# Fitting a nanobody to a Lachnospiraceae GTP-binding protein

The surface covered here is a patch of strand, loop and helix on a GTP-binding protein from Lachnospiraceae, where exposed hydrophobic side chains lie among charged ones. The sequence used may be a single domain of the protein.

Target: CGHDHDADEVFDSIGLEVFKRVSRAKLEEILEEMAEGSAYGGIVRAKGMLQLEDGNWVNFDLVPEQVEIRDGEAENIGKFVVIGTELEKEKIKALFTA

Starting nanobody: QVQLQESGGGLVQAGGSLRLSCAGSGRTISDFDMAWFRQAPGKEREFVSSIDASGDDIVYRDSVKGRFTIARDNAANAVYLQMNSLKPEDTAVYYCAAQGSGTLDTYWGQGTQVTVSS

Modelled complex:
């Protein structure tokens, strides 16, 4: 059987809606920033779907140092979730608004 | 804090029209991006339409383009959704939402039921 250290790693998460459309270049820039450092906390995964300024929808997935963006289906709200430890939630909430 | 209250829902036959209103209180909505969402039983909440704070950037989900029109009236502190050519698949609780330009914090109304019968 396990002991307390083996049982679980405690993760936090934040899920957000994005009303505005974003450019592909801005999305790539933001995802790279989230993947490369610890400015937003100890991110272990982020994923979501967003509408781009050209009207197209994309899905994205991110783990440390690795980002993927794929064509997505229309008709969903822009939204994403970030999972990690000690998340800088106010900074994450400001993503896509600058 | 802004508080949102939807109204104008009801029962209507297919092909009919309804106009939803979303009244803001507590704060002006003039600095908020506004949106309508809907949720049918057993389904996830889905985006319907949005209008940014300036009124210049309006988005519709594809299935409602040409049938629904969003408008804002900052003097009345309200946003509206005109729904024409209604179909049974438009049946849902419709929610108004506000999101400020500097954050993704979102304020939600309590919803108004729209039921479209064939």
């Amino acid at each position: 059987c396990g002991h307390d250290h083996d049982a679980d790693e405690v993760f936090d998460s934040i899920g957000l809606e994005v009303f505005k459309r974003v450019s592909r270049a801005k999305l790539e820039e933001i995802l790279e920033e989230m993947a490369e450092g610890s400015a937003y906390g100890g991110i272990v995964r982020a994923k979501g779907m967003l509408q781009l300024e050209d009207g197209n929808w994309v899905n994205f997935d991110l783990v440390p140092e690795q980002v993927e963006i794929r064509d997505g289906e229309a008709e969903n709200i822009g939204k994403f979730v970030v999972i990690g430890t000690e998340l800088e939630k106010e900074k994450i909430k400001a993503l896509f608004t600058a | 804090q802004v508080q949102l209250q939807e109204s104008g829902g009801g029962l209507v036959q297919a092909g009919g029209s309804l106009r939803l209103s979303c009244a803001g209180s507590g704060r002006t909505i003039s600095d908020f991006d506004m949106a309508w969402f809907r949720q049918a039983p057993g389904k996830e909440r889905e985006f319907v339409s949005s209008i940014d704070a300036s009124g210049d950037d309006i988005v519709y989900r594809d299935s409602v383009k040409g049938r629904f029109t969003i408008a804002r009236d900052n003097a009345a502190n309200a946003v509206y959704l005109q729904m024409n050519s209604l179909k049974p698949e438009d049946t849902a609780v419709y929610y108004c939402a506000a999101q400020g330009s500097g954050t993704l914090d979102t304020y939600w109304g309590q919803g108004t039921q729209v039921t479209v019968s064939s």

Numbering runs sequentially along each chain and follows no antibody scheme. All structures and all shifts in binding are computed predictions, unconfirmed by measurement.

At the start, binder A35, F37, A97, Q99 and T106 surround target F19, and Q99 hydrogen-bonds to the neighboring target backbone. Binder L104 lies against target L16, V18, F80, K93 and T97. Salt bridges link binder D33, D57, R61 and D105 to target K20, R21, E75 and K93, respectively.

Each mutant is made from, and compared with, the best design so far, called the template.

## D57W/A97Q/D105Y

This mutant underperforms the starting design in silico, and no reliable pose emerges. Aromatic rings replace the aspartates that paired with target R21 and K93, while a longer, polar glutamine arrives beside target F19. Lost salt bridges or crowding could be responsible.

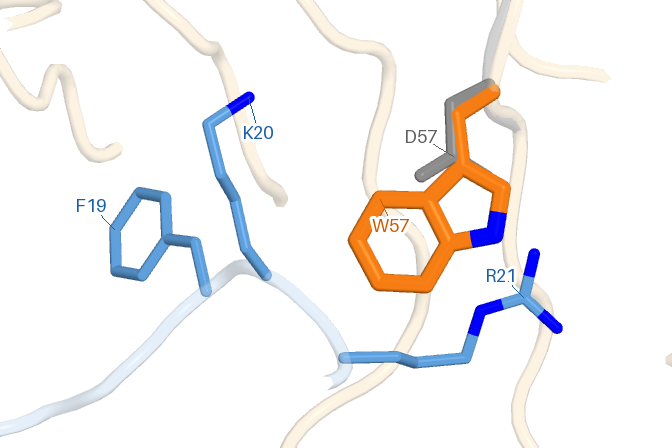
D57W near target F19, K20 and R21, overlaid on the template's pose, with the old side chain gray, the new one orange and target residues blue. Each close-up shows one of several predicted models, with close polar atoms joined by dashes; the description keeps to bonds found in a majority of the models.

## D33Y/A53P/L104V

By the model, this mutant is more likely to bind, and it becomes the template. In CDR1, Y33 trades a salt bridge with target K20 for contact along F19, K20 and R21, plausibly because a ring suits both phenylalanine and the hydrocarbon stems of basic residues.

The pose shifts, bringing binder Q99 to target K20 and binder V59 to target N76. The shorter V104 only grazes the target and P53 makes no lasting contact, but no replacement can be credited individually.

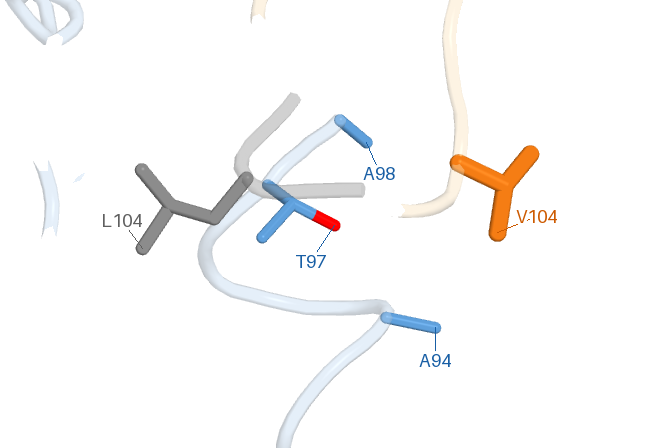
L104V near target A94, T97 and A98, with the earlier binder overlaid on the new pose.

## Y33W/G102Y/V104I

The mutant outperforms the template in silico and takes its place. In CDR3, I104 reaches target L16, V18, F80 and F96 and restores a backbone hydrogen bond with K93, so better filling of this hydrophobic patch may contribute. W33 still covers target F19 and K20, while Y102 brushes the target's C-terminal end. Binder S101 and T103 gain hydrogen bonds to the backbone of target A98 and K93, respectively.

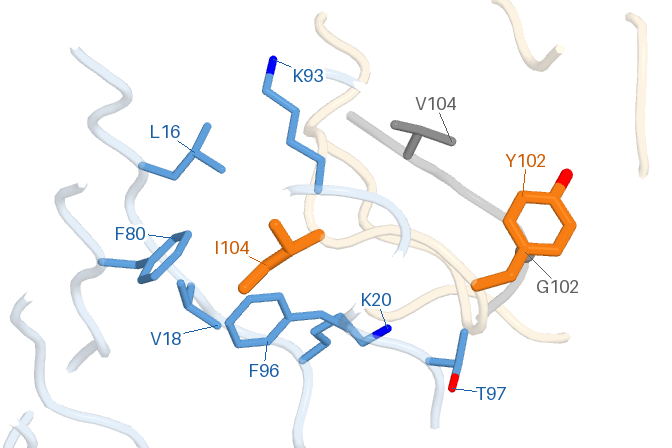
V104I and G102Y near target L16, V18, K20, F80 and F96, with the earlier binder overlaid on the new pose.

## G100S/T103S/T106N

The model rates this mutant far less likely to bind. S100 keeps its backbone bond to target K20, but S103 loses the threonine's hydrogen bonds to target K20 and K93. N106 merely skims target F19, where threonine sat snugly. These small, polar replacements appear to loosen CDR3's hold.

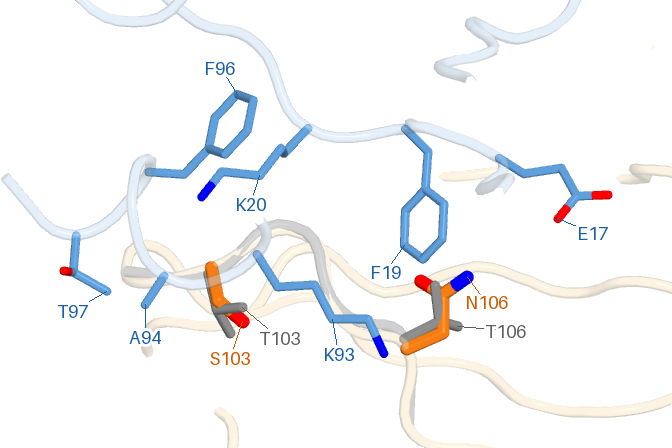
T103S and T106N near target F19, K20 and K93.

## T106L

Alone, this replacement underperforms by a wide margin in silico. Leucine keeps the contact with target F19 and adds L16, so the contacts do not explain the loss. The site may prefer threonine's compact, beta-branched shape.

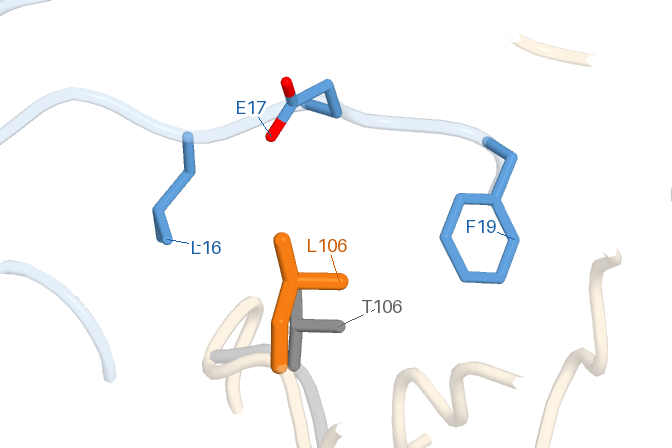
T106L beside target L16, E17 and F19.

## W33Y/D57N/Q99R

Binding becomes far less likely by the model, which cannot settle on a pose. Position 33 stays aromatic, but N57 lacks the charge that paired with target R21. Binder Q99 had hydrogen-bonded to the backbone of target E17, F19 and K20, and a longer arginine may not reproduce that fit.

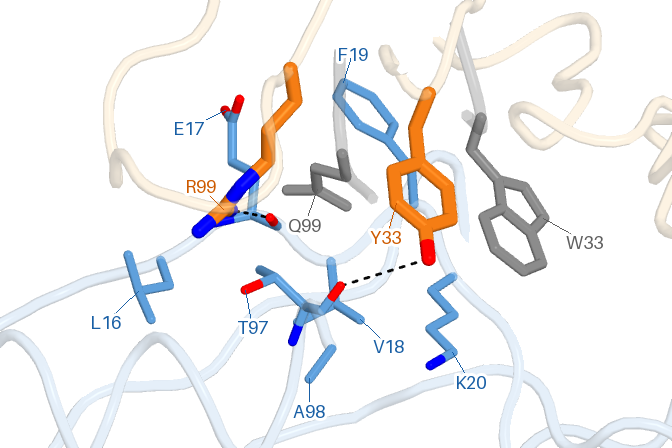
Q99R and W33Y near target E17, F19 and K20.

## W33D/D57S/I104L

In silico, this mutant falls far below the template and has no dependable pose. Positions 33 and 104 revert to their starting residues, removing the ring over target F19 and K20 and reshaping the contact with the hydrophobic patch. S57 also gives up the charge facing target R21, so the cause is uncertain.

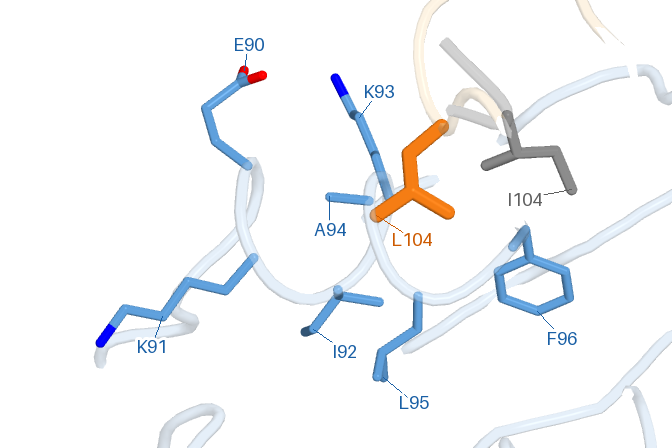
I104L near target K93, A94 and F96, overlaid on the template's pose.

## G100M/S101D/T103G

This combination is much less likely to bind, by the model. M100 loses glycine's backbone bond to target K20. D101 bonds to K20 instead of target A98, and binder G103 and I104 no longer hydrogen-bond to target K93. Moving glycine within the loop may disturb the shape that aligns these bonds.

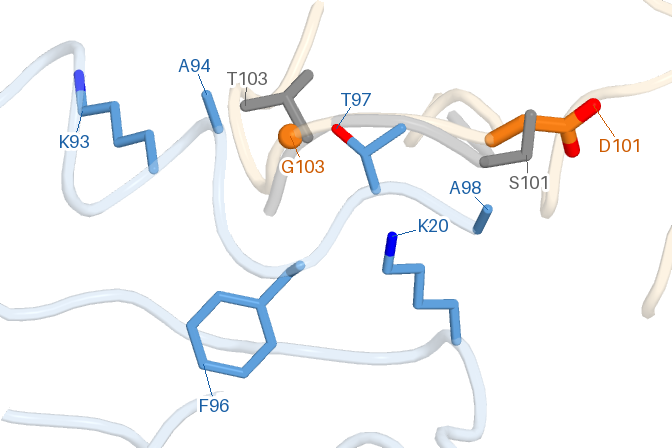
T103G and S101D near target K20, K93 and A98.

## S101D

The single mutant underperforms in silico, though less severely than the preceding triple. D101 keeps the backbone bond to target A98 and also rests against that residue, so no lost contact accounts for the result. A negative charge may be unwelcome beside the target's C-terminus.

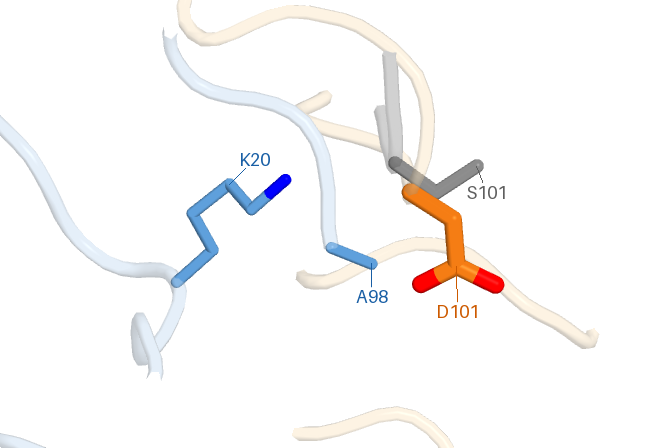
S101D beside target K20 and A98.

## S50Q/Y102W/I104T

Modelled binding is far less likely here, and the pose is unresolved. Binder S50 and Y102 had only light contacts, with target F19 and the C-terminal end respectively, and both grow larger. T104 brings a hydroxyl to the patch around target L16, V18 and F96, probably a poor exchange for isoleucine.

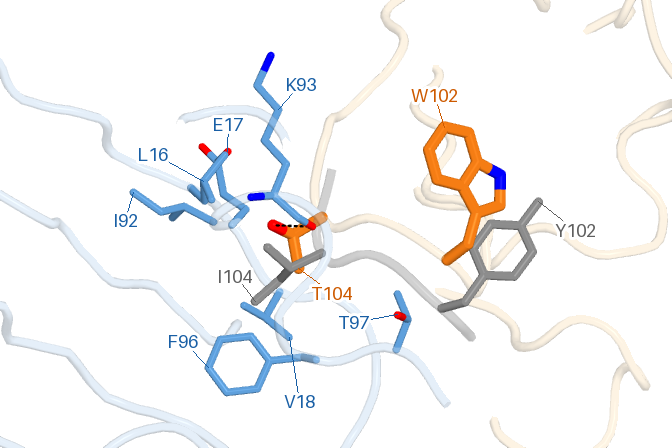
I104T and Y102W near target L16, V18, F96 and T97.

## A35M

This one replacement underperforms heavily in silico, leaving no trustworthy pose. Binder A35 lies directly against target F19. Methionine is also hydrophobic, so size is the likely problem: it would take up the room that the ring needs.

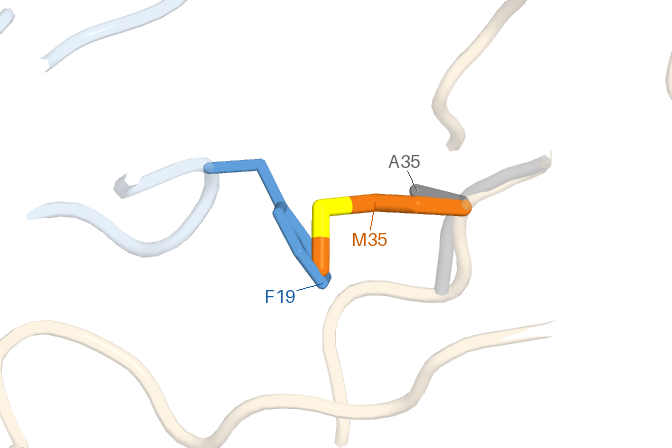
A35M beside target F19, overlaid on the template's pose.

## T103W/D105W/T106F

By the model, the mutant is far less likely to bind, and it cannot be placed with confidence. Large rings replace the residues that hydrogen-bonded to target K20 and K93, formed the salt bridge with K93, and flanked F19. They probably overcrowd this closely fitted stretch of CDR3.

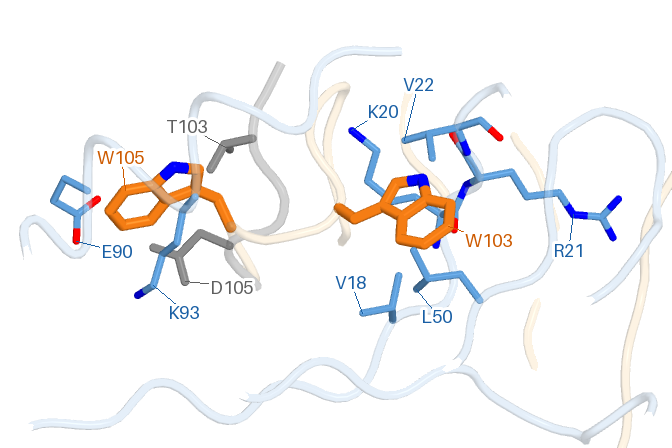
T103W and D105W near target K20, E90 and K93, overlaid on the template's pose.

## V59N/T103W/I104M

The template far outperforms this mutant in silico. W103 exchanges threonine's hydrogen bonds for contact with target V22, I30 and F96. M104 retains target F80 and F96 but loses L16, V18 and K93, and N59 loosens the contact with target N76. Binder V59's fit and S101's bond to target A98 are both lost, and the new hydrophobic contacts apparently do not compensate.

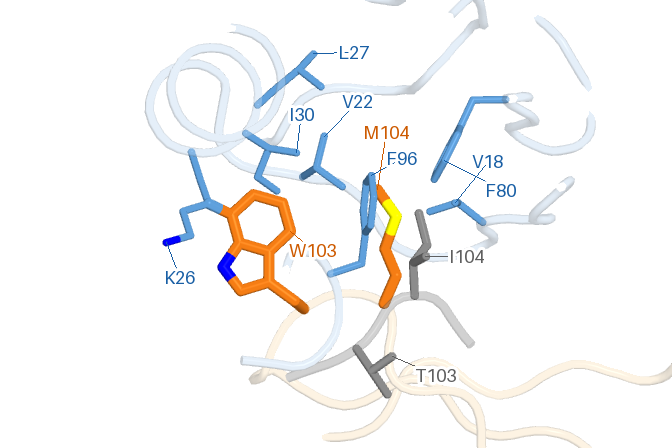
I104M and T103W near target V22, I30, F80 and F96.

## D57R/Q99F/I104V

This mutant is far less likely to bind, by the model, and adopts a different pose. R57 leaves target R21 and ends up near the like-charged target R70. F99 lies against target R45 and I83, while V104 moves to target S13 and I14. Reversing the charge at 57 and removing the hydrogen-bonding amide at 99 plausibly undermine the original site.

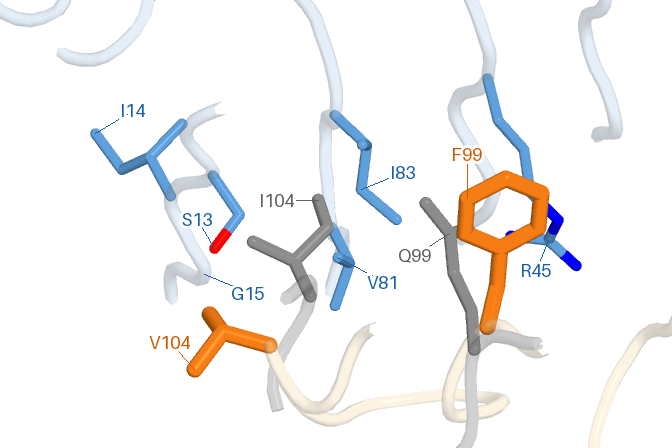
I104V and Q99F near target S13, I14, R45 and I83, with the earlier binder overlaid on the new pose.

## W33Y/D57N/I104L

In silico, this mutant underperforms. Y33 covers target F19 through R21, and L104 still occupies the hydrophobic patch. N57 touches target R21 and hydrogen-bonds to target Q51, but the salt bridge is gone, as is binder T103's bond to target K93. The milder loss compared with W33Y/D57N/Q99R points to Q99R as damaging, although position 104 differs too.

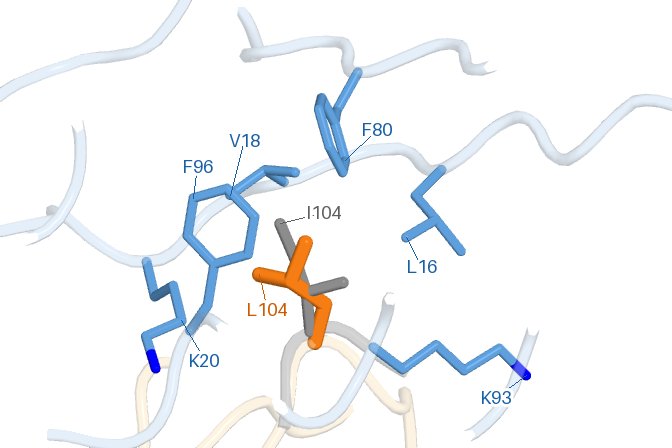
I104L among target L16, V18, K20, F80, K93 and F96.

## A35P/A98P/T106K

The model finds this mutant much less likely to bind and offers no convincing pose. All three binder positions border target F19. Prolines may distort the strands that support the site, while lysine puts a long, charged chain where threonine met the ring.

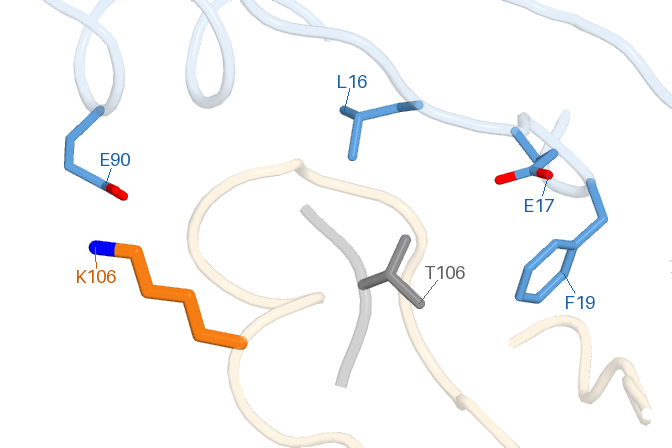
T106K near target L16, E17 and F19, overlaid on the template's pose.

## S101V

This mutant outperforms the template in silico and replaces it. V101 keeps the backbone bond to target A98 and adds one to target K20, and binder W33 now reaches target A98 as well. Since the bonds use the backbone, valine may help by steadying the loop, without the charge that aspartate brought here.

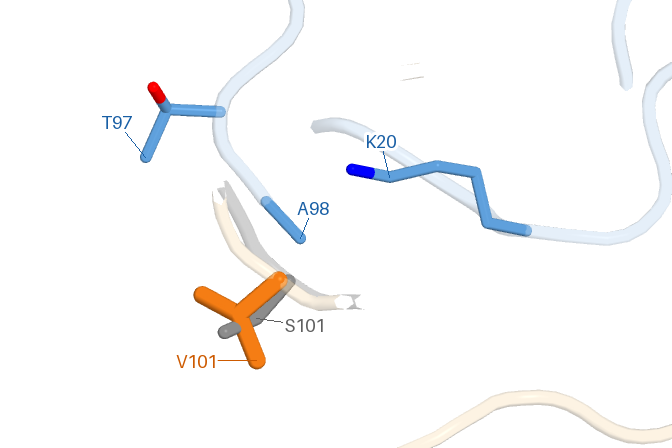
S101V beside target K20, T97 and A98.

## V59Q/T103D/D105E

By the model, binding is far less likely for this mutant. E105 preserves both the salt bridge with target K93 and the unfavorable proximity to target E90. The visible losses lie elsewhere: D103 lacks threonine's hydrogen bonds to target K20 and K93, and Q59 only brushes target N76.

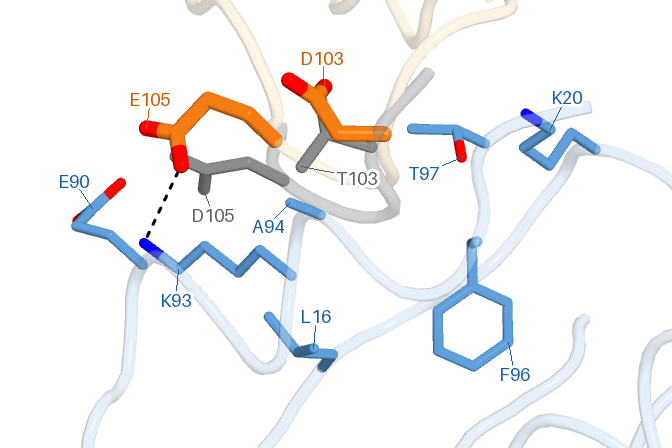
D105E and T103D near target K20, E90 and K93.

## What this target wants

The best design carries D33W/A53P/S101V/G102Y/L104I relative to the start, which it far outperforms in silico, and its predicted interface is well defined.

Final nanobody: QVQLQESGGGLVQAGGSLRLSCAGSGRTISDFWMAWFRQAPGKEREFVSSIDPSGDDIVYRDSVKGRFTIARDNAANAVYLQMNSLKPEDTAVYYCAAQGVYTIDTYWGQGTQVTVSS

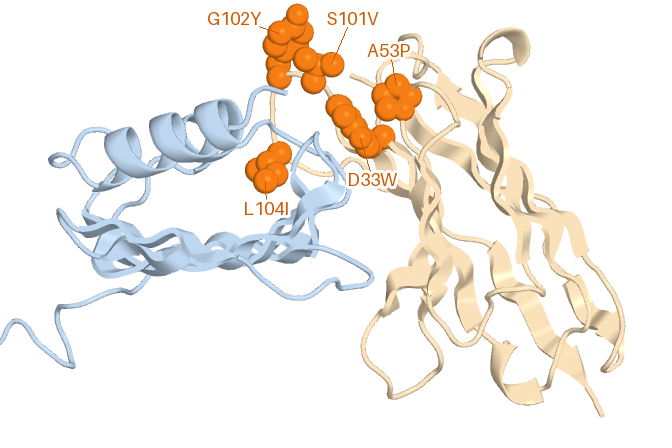
The final complex, with the target pale blue, the binder pale orange and side chains that differ from the start as orange spheres.

The predictions favor a close-fitting enclosure for target F19: an aromatic ring at binder 33, small alanines at 35 and 97, framework F37, and threonine at 106. Binder Q99 adds hydrogen bonds to the adjoining target backbone. At binder 104 they favor a branched hydrophobic residue, isoleucine in the best design, against target L16, V18 and F96.

Between these anchors, they favor binder G100, V101 and T103, which hydrogen-bond to target K20, K93 and A98. Around the edge, binder D57, D105 and R45 pair with target R21, K93 and E17, and binder F47 and V59 cover the target loop at N76 and I77.

The clearest things to avoid, each computed in isolation, are methionine at binder 35, leucine at 106 and aspartate at 101. Mutants that replace binder D57, Q99 or T103 also consistently underperform in silico, although those replacements always come with others. Extra hydrophobic bulk alone does not earn a better prediction, and the model seems to prefer side chains that fit while leaving CDR3's hydrogen bonds in place.